Designing a nanobody against a Lenusvirus glutaredoxin domain-containing protein

The target is a glutaredoxin domain-containing protein from Lenusvirus: MTQKVLTTVYRKDNCSQCRMTLKTMDKYDIHPLIANISDLSDDEIEGLKEKGMGHAPIVTFSYLREDKGVSVSETGLWSGFQVDEIKKLSKLYKDGAKWKNRSSEN

The starting nanobody is: QVQLQESGGGLVQAGGSLRLSCAASGRTFFLKSMGWFRQAPGKEREFVAAIERIGGSTNYADSVKGRFTISRDNAKNTVYLQMNSLKPEDTAVYYCAASLLLDIEEYIDYWGQGTQVTVSS

Structure prediction before any mutation:
């Protein structure tokens, strides 16, 4: 089974929810890119706060989904330690999301 | 949704320098890779340079190595292409490109509208 999913965890020091998130992701065989909350721009932080997502970690993911033979990129995000979100993400890794030629323009 | 806006194109004499900018807006922290392609009249669009958001790893086309430098300002969600020692063969429309999941050499989710660079002898 081939999966194309990218997961990034934006963490900070002394963060129990970050540790629990990474430990639980490891349990589900999810190996994310590790970044720091300080890597986010002021505009990105402000946008997260507007969505009520002011708690580390910030988890982002992107994946390819096939739609009628064309690959389409999808994204998602959450904040904090969210077991249900990690479980949903693990299913994306197990599903048959496949790379295809893009239908991009320009 | 991400929008890419290029700027900094123009006319420059051979041997000169020019700096292109690409400002990203929208859901920018999902971006994995950004960079530049170019297209000369009558030719296919070709890869120029790429930079990863996390870690800052870069890649360049052989034709521009040593002359062009790509960089990123994460605070402004902007990538730059510093073009030095410009040659008439660098004349092209330069397009910013971005990918949510892969390197832009492999998969491009978003394109800018392009900025013209003209290098005269």
């Amino acid at each position: 089974m081939t999966q194309k999913v990218l997961t990034t965890v934006y963490r900070k020091d002394n963060c129990s929810q970050c540790r629990m998130t990474l430990k639980t992701m490891d349990k589900y065989d999810i190996h994310p890119l590790i970044a720091n909350i300080s890597d986010l721009s002021d505009d990105e932080i402000e946008g997260l706060k507007e969505k009520g997502m002011g708690h580390a970690p910030i988890v982002t993911f992107s994946y390819l989904r096939e739609d009628k033979g064309v690959s389409v990129s999808e994204t998602g995000l959450w904040s904090g330690f969210q077991v249900d979100e990690i479980k949903k993400l693990s299913k994306l890794y197990k599903d048959g999301a496949k790379w295809k030629n893009r239908s991009s323009e320009n | 949704q991400v929008q890419l806006q290029e700027s900094g194109g123009g006319l420059v004499q051979a041997g000169g320098s020019l700096r292109l900018s690409c400002a990203a807006s929208g859901r920018t922290f999902f971006l994995k890779s950004m960079g530049w392609f170019r297209q000369a009249p009558g030719k296919e669009r070709e890869f120029v340079a790429a930079i990863e958001r996390i870690g800052g790893s870069t890649n360049y086309a052989d034709s521009v190595k040593g002359r062009f430098t790509i960089s990123r300002d994460n605070a402004k969600n902007t990538v730059y292409l510093q073009m030095n020692s410009l040659k008439p063969e660098d004349t092209a429309v330069y397009y910013c490109a971005a990918s949510l999941l892969l390197d832009i050499e492999e998969y491009i989710d978003y394109w800018g509208q392009g900025t013209q660079v003209t290098v005269s002898s």

All structures and binding effects here come from computation, and none from measurement.

The first candidate makes the replacement Ile54Val in the nanobody's CDR2 (numbered sequentially, not by an antibody scheme), and it is predicted to be neutral. Ile54 only grazes target Tyr10, Ile34 and Ala35, whereas valine, one carbon smaller, rests against target Leu33 and Ala35. Hydrogen bonds also appear from binder Arg27 to target Thr75 and between the backbones of binder Ala75 and target Asp42. These apparent gains leave the flat result unexplained, and the starting design remains the running best.

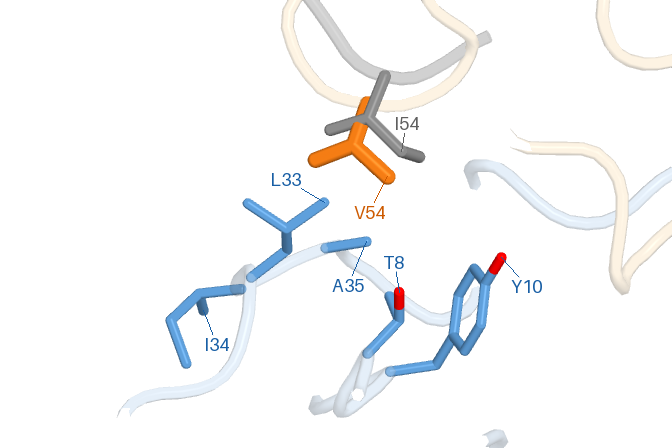
Ile54Val near target Tyr10, Leu33, Ile34 and Ala35, with the old side chain gray, the new one orange and target residues blue. The close-ups each come from a single predicted structure, whose polar contacts are dashed; a bond that most other predictions lack is treated as absent in the text.

Phe29Ile, in CDR1, is computed to be strongly favorable. Phe29 lies against target Leu40, Glu44, Leu48, Thr60 and Leu77, with backbone hydrogen bonds to Tyr10 and Glu44. Isoleucine gives up Leu77 and Tyr10 but keeps the rest. Elsewhere, binder Arg27 and Asn77 gain hydrogen bonds to target Thr75 and Glu44 respectively, while binder Arg53 loses its bond to Tyr10. A compact, branched side chain may fit this largely nonpolar patch better than a ring. This becomes the running best.

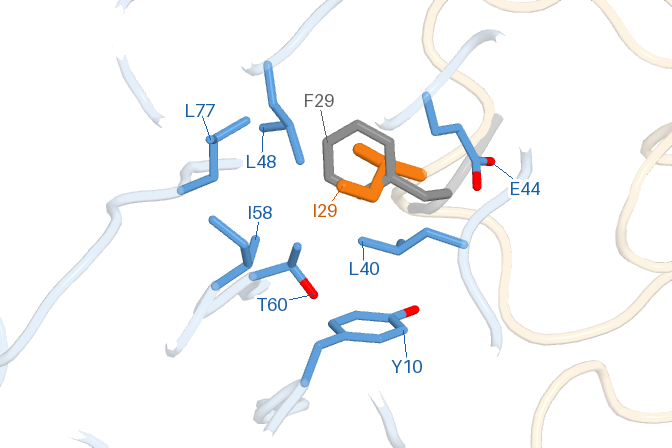
Phe29Ile among target Tyr10, Leu40, Glu44, Leu48, Thr60 and Leu77.

At the same position, Ile29Pro is expected to hurt badly. Proline touches only target Glu44, losing the backbone hydrogen bond to it and the packing with Leu40, Leu48 and Thr60. Binder Thr28 also loses its bond to Glu44, and binder Phe30 trades target Thr75 for Tyr10, Leu40 and Glu44. Proline has no amide hydrogen and restricts the backbone, so it probably distorts the loop. Ile29 stays.

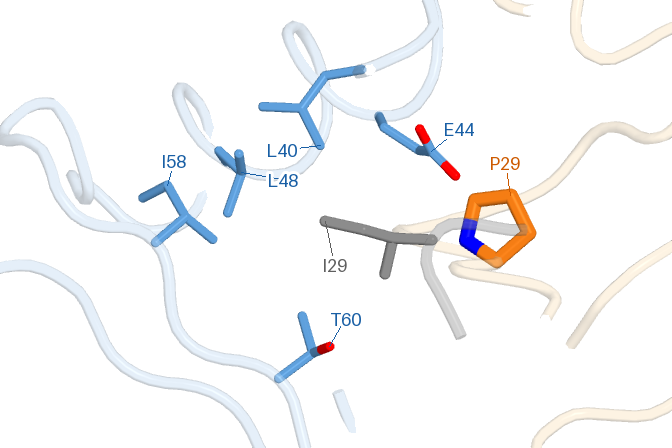
Ile29Pro with target Leu40, Glu44, Leu48 and Thr60.

Ile54Val returns, now alongside Ile29, and is predicted to be beneficial. Where isoleucine reaches only target Ala35, valine meets Leu33 as well. The backbone bond between binder Ala75 and target Asp42 appears again, binder Arg53 settles against target Tyr10, and binder Asn77 meets target Ser41. Since this replacement is neutral with Phe29, its value seems to depend on how CDR1 is seated. Val54 joins the running best.

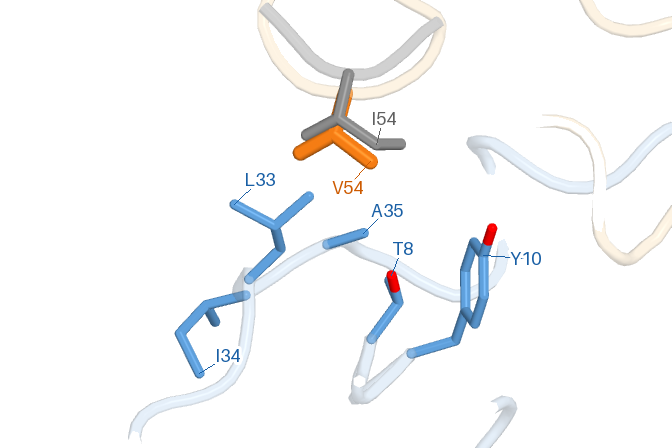
Ile54Val beside target Tyr10, Leu33, Ile34 and Ala35.

In CDR3, Asp109Asn is computed to be highly unfavorable. Asp109 hydrogen-bonds to target Ser73, and with asparagine the nanobody cannot be placed reliably on the target. The two side chains are similar in size, which suggests that the charged carboxylate matters, whether as a hydrogen-bond acceptor or in shaping the loop. Asp109 is kept.

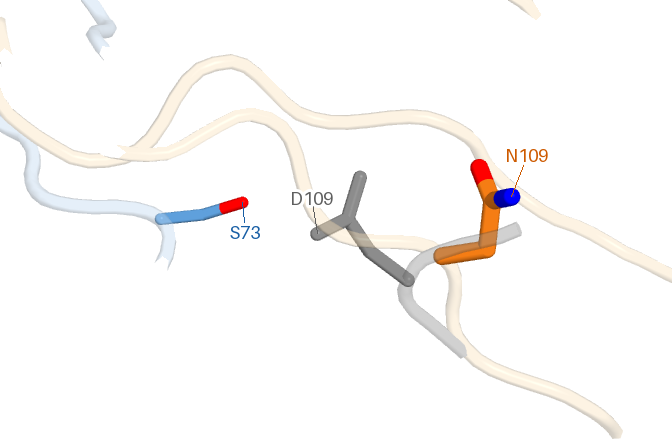
Asp109Asn near target Ser73, with the variant laid onto the earlier design's pose.

The next candidate combines Thr28Asn and Phe30Asp in CDR1 with Leu100Val in CDR3, and is predicted to be severely deleterious. In the running best, Thr28 hydrogen-bonds to target Glu44, Phe30 covers target Thr60, Thr75, Gly76 and Leu77, and Leu100 makes a backbone hydrogen bond to target Ser62. The variant docks differently, with no lasting contact from Asn28 or Val100 and with Asp30 near the like charge of Glu44. Exchanging a nonpolar ring for an acid is a plausible cause, but the three effects cannot be separated. None is carried forward.

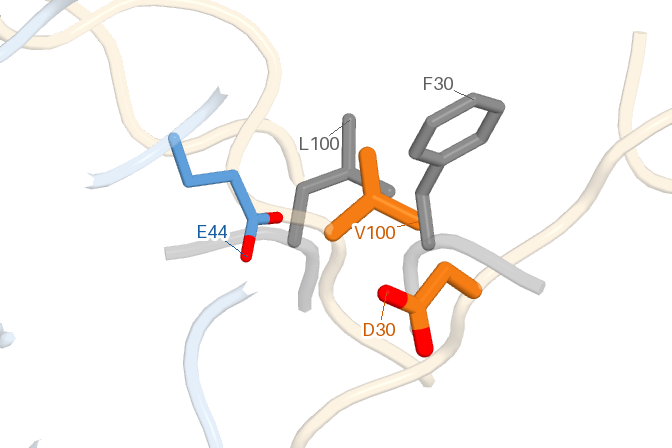
Phe30Asp and Leu100Val with target Glu44, the old binder laid onto the new pose.

Asp109Tyr is expected to hurt a great deal. The hydrogen bond to target Ser73 disappears, and the tyrosine leans on target Ser62 in a different binding arrangement. With both a similar-sized amide and a bulky ring faring poorly, the position appears to favor aspartate's short, charged side chain. The running best is unchanged.

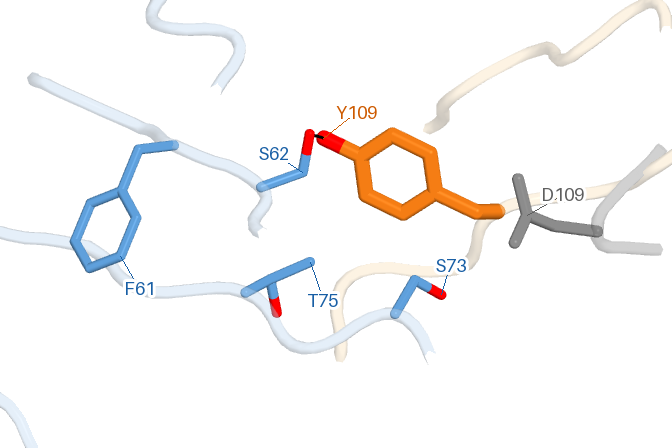
Asp109Tyr with target Phe61, Ser62, Ser73 and Thr75.

Leu102Asp, also in CDR3, is computed to be unfavorable. Leucine merely brushes target Thr2, Gln3 and Leu64, while aspartate sits against target Leu6. Binder Leu100 picks up target Thr75, but binder Leu101 loses target Val5 and Leu6. A carboxylate is costly to shield from water beside a nonpolar side chain, and here it may also disturb its neighbor's packing. Leu102 stays.

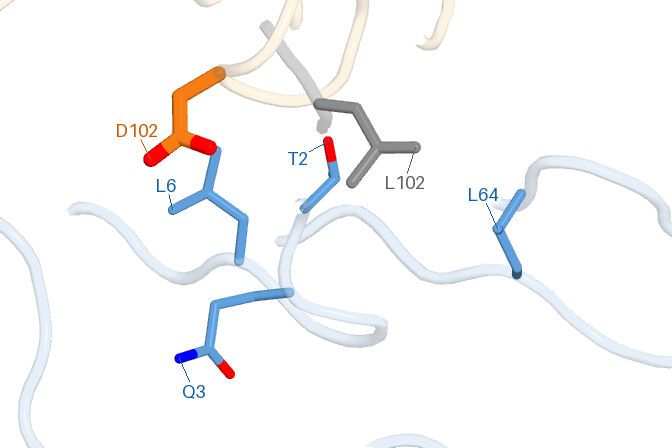
Leu102Asp near target Thr2, Gln3, Leu6 and Leu64.

Back in CDR2, Val54Thr is predicted to be strongly deleterious. Valine's packing with target Leu33 and Ala35 is lost, the nanobody adopts another pose, and threonine only skims target Asp39. Threonine has nearly valine's shape, with a hydroxyl in place of a methyl, so polarity is the likely problem. The running best keeps Val54.

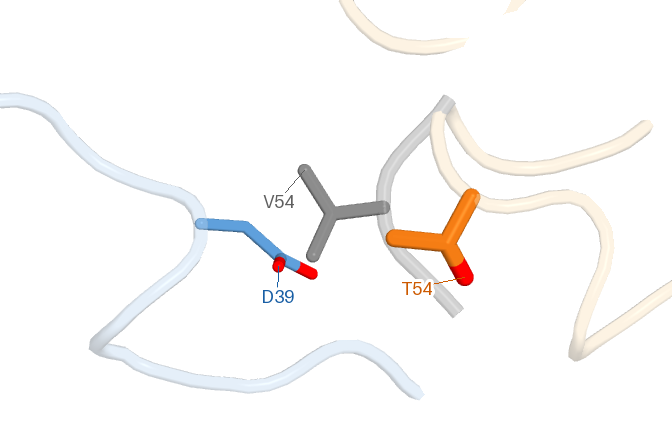
Val54Thr near target Asp39, with the old binder laid onto the new pose.

The CDR1 replacement Phe30Arg is computed to be very unfavorable. The ring's contacts with target Thr60, Thr75, Gly76 and Leu77 give way to a glancing touch on Glu44. The pose shifts, and binder Arg53, Ala75 and Asn77 lose their respective contacts with target Tyr10, Asp42 and Ser41. Arginine's charge complements Glu44, yet that apparently cannot make up for a broad nonpolar face. Phe30 is retained.

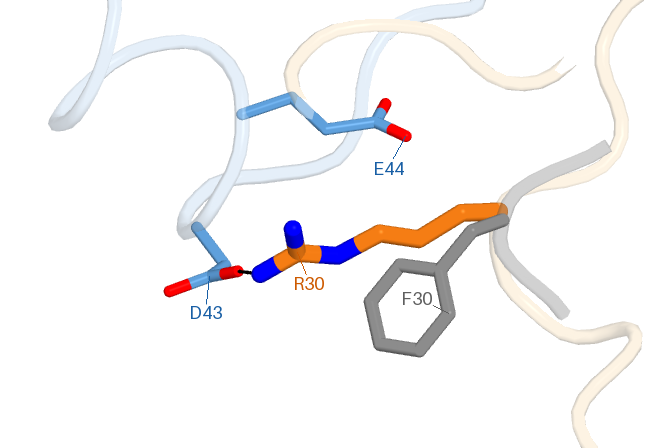
Phe30Arg near target Asp43 and Glu44, with the old binder laid onto the new pose.

Next door, Ile29Arg is expected to hurt severely. Isoleucine nestles among target Leu40, Glu44, Leu48 and Thr60, but the arginine variant yields no trustworthy pose from which to read contacts. A long, charged side chain presumably suits those leucines poorly, even with a glutamate close by. Ile29 remains.

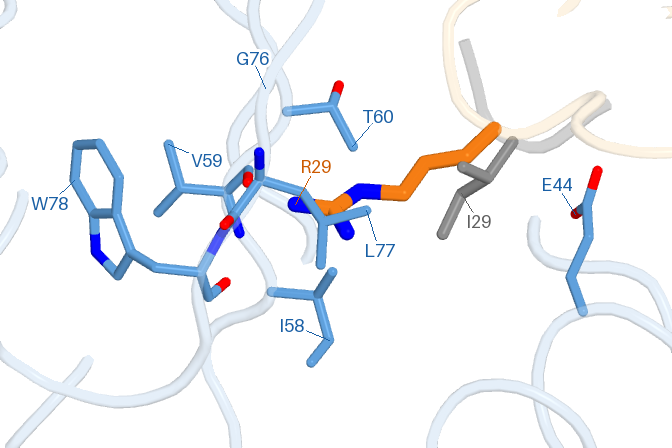
Ile29Arg with target Glu44, Ile58, Thr60 and Leu77, the variant laid onto the earlier design's pose.

Arg53Asn, in CDR2, is predicted to be deleterious. Arginine lies against target Tyr10 and forms a salt bridge with target Glu44. Asparagine holds no stable contact, and binder Asn77 also loses target Ser41. The short, neutral amide probably lacks both the reach and the charge for this site, so Arg53 stays.

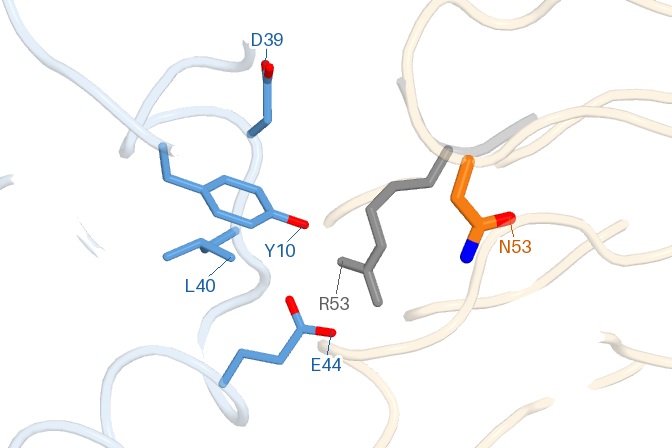
Arg53Asn with target Tyr10, Asp39, Leu40 and Glu44.

A candidate combining Lys32Pro and Ser33Ala in CDR1 with Leu101Phe in CDR3 is expected to help. Proline touches target Leu6 as lysine does, and neither residue at binder position 33 engages the target steadily. Phe101 keeps leucine's contacts with target Lys4, Leu6, Ser62, Tyr63 and Leu64, though not Val5. Binder Leu100 gains target Thr75, and binder Leu102 gains target Leu6. Proline might stiffen CDR1 and the ring might fill its site better, but no replacement can be credited individually. All three enter the running best.

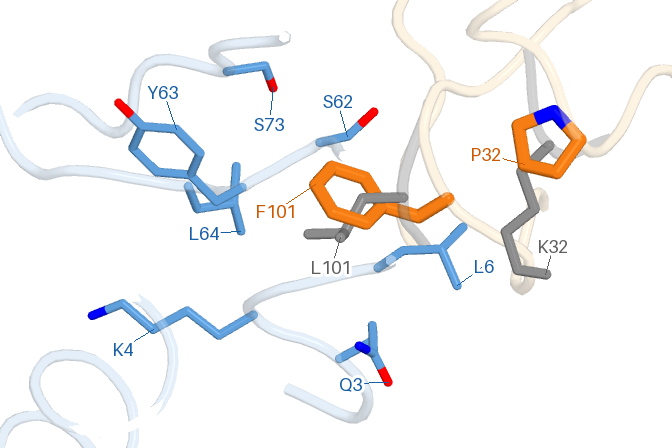
Leu101Phe and Lys32Pro with target Lys4, Leu6, Ser62, Tyr63 and Leu64.

Phe30Leu is computed to be unfavorable. Leucine preserves the packing with target Thr60 and Thr75 but no longer reaches Gly76 or Leu77. The penalty is milder than with arginine, suggesting that nonpolar character does part of the job and the ring's breadth does the rest. Phe30 is kept.

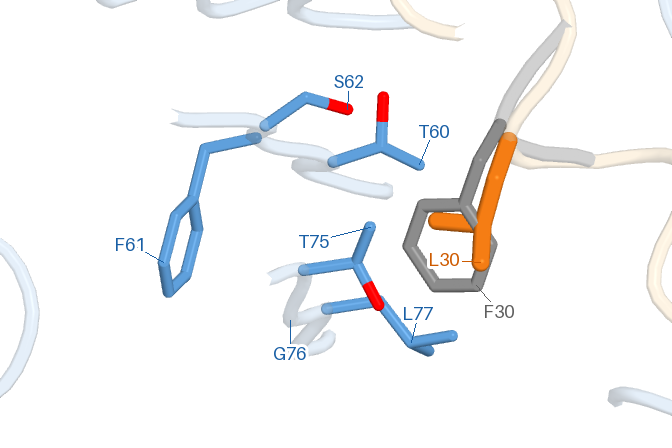
Phe30Leu against target Thr60, Thr75, Gly76 and Leu77.

In CDR3, Ile108Val is predicted to be neutral. Neither side chain makes lasting contact with the target, which probably explains why losing a carbon matters little. Target Leu33 exchanges its contact with binder Val54 for one with binder Leu102. The running best retains Ile108.

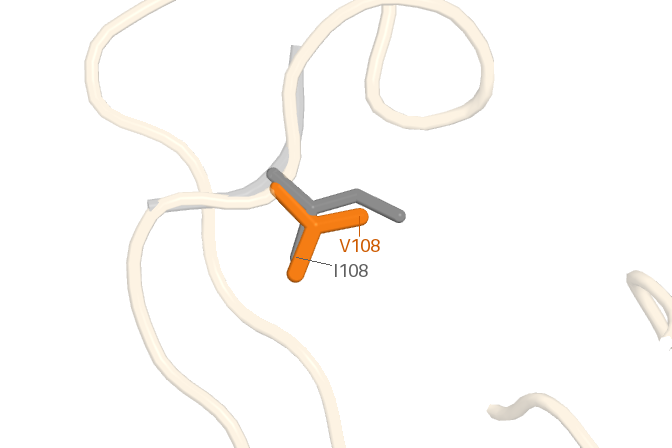
Ile108Val, with no target residue close enough to be drawn.

Val54Ser is expected to hurt. Serine hydrogen-bonds to target Asp39 but gives up valine's packing with target Leu33 and Ala35. As with threonine, a hydroxyl seems a poor substitute for nonpolar contact here, although the contacts do not explain why threonine costs more. Val54 stays.

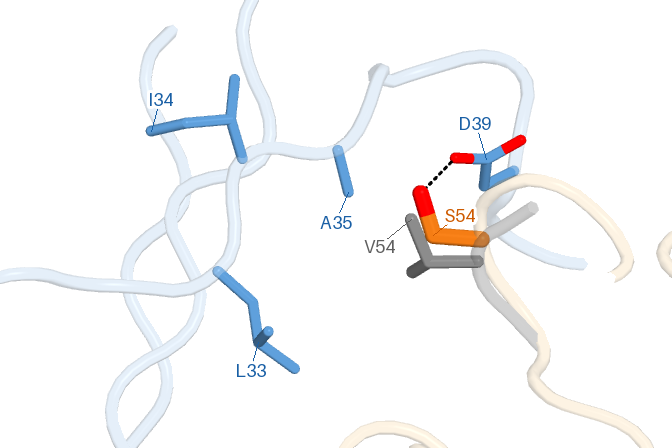
Val54Ser with target Leu33, Ile34, Ala35 and Asp39.

The best design overall carries Phe29Ile, Lys32Pro, Ser33Ala, Ile54Val and Leu101Phe. It is computed to be far more favorable than the start, with a confidently predicted interface. Its sequence is: QVQLQESGGGLVQAGGSLRLSCAASGRTIFLPAMGWFRQAPGKEREFVAAIERVGGSTNYADSVKGRFTISRDNAKNTVYLQMNSLKPEDTAVYYCAASLFLDIEEYIDYWGQGTQVTVSS

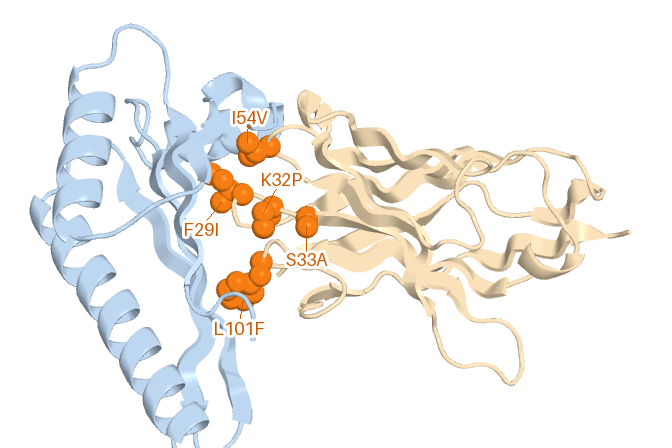
The whole final complex, with the target pale blue, the binder pale orange and side chains that differ from the start as orange spheres.

Against this target, the predictions favor a nonpolar core in CDR1. Binder position 29 does best with isoleucine against target Leu40, Leu48 and Thr60, with a backbone hydrogen bond to Glu44. Binder position 30 prefers a phenylalanine ring spanning target Thr60, Thr75, Gly76 and Leu77. In CDR2, a small nonpolar valine at 54 suits target Leu33 and Ala35 once Ile29 is present. In CDR3, Leu100, Phe101 and Leu102 cover the target's strands around Leu6 and Ser62, though Phe101 is supported only together with Pro32 and Ala33.

Around that core, the predictions favor specific polar partners: a long, positive arginine at binder position 53 for target Glu44, and a short, acidic aspartate at 109 for target Ser73. They argue against proline or arginine at binder position 29, a charged or smaller side chain at 30, hydroxyls at 54, aspartate at 102, and giving up the charge at 53 or 109.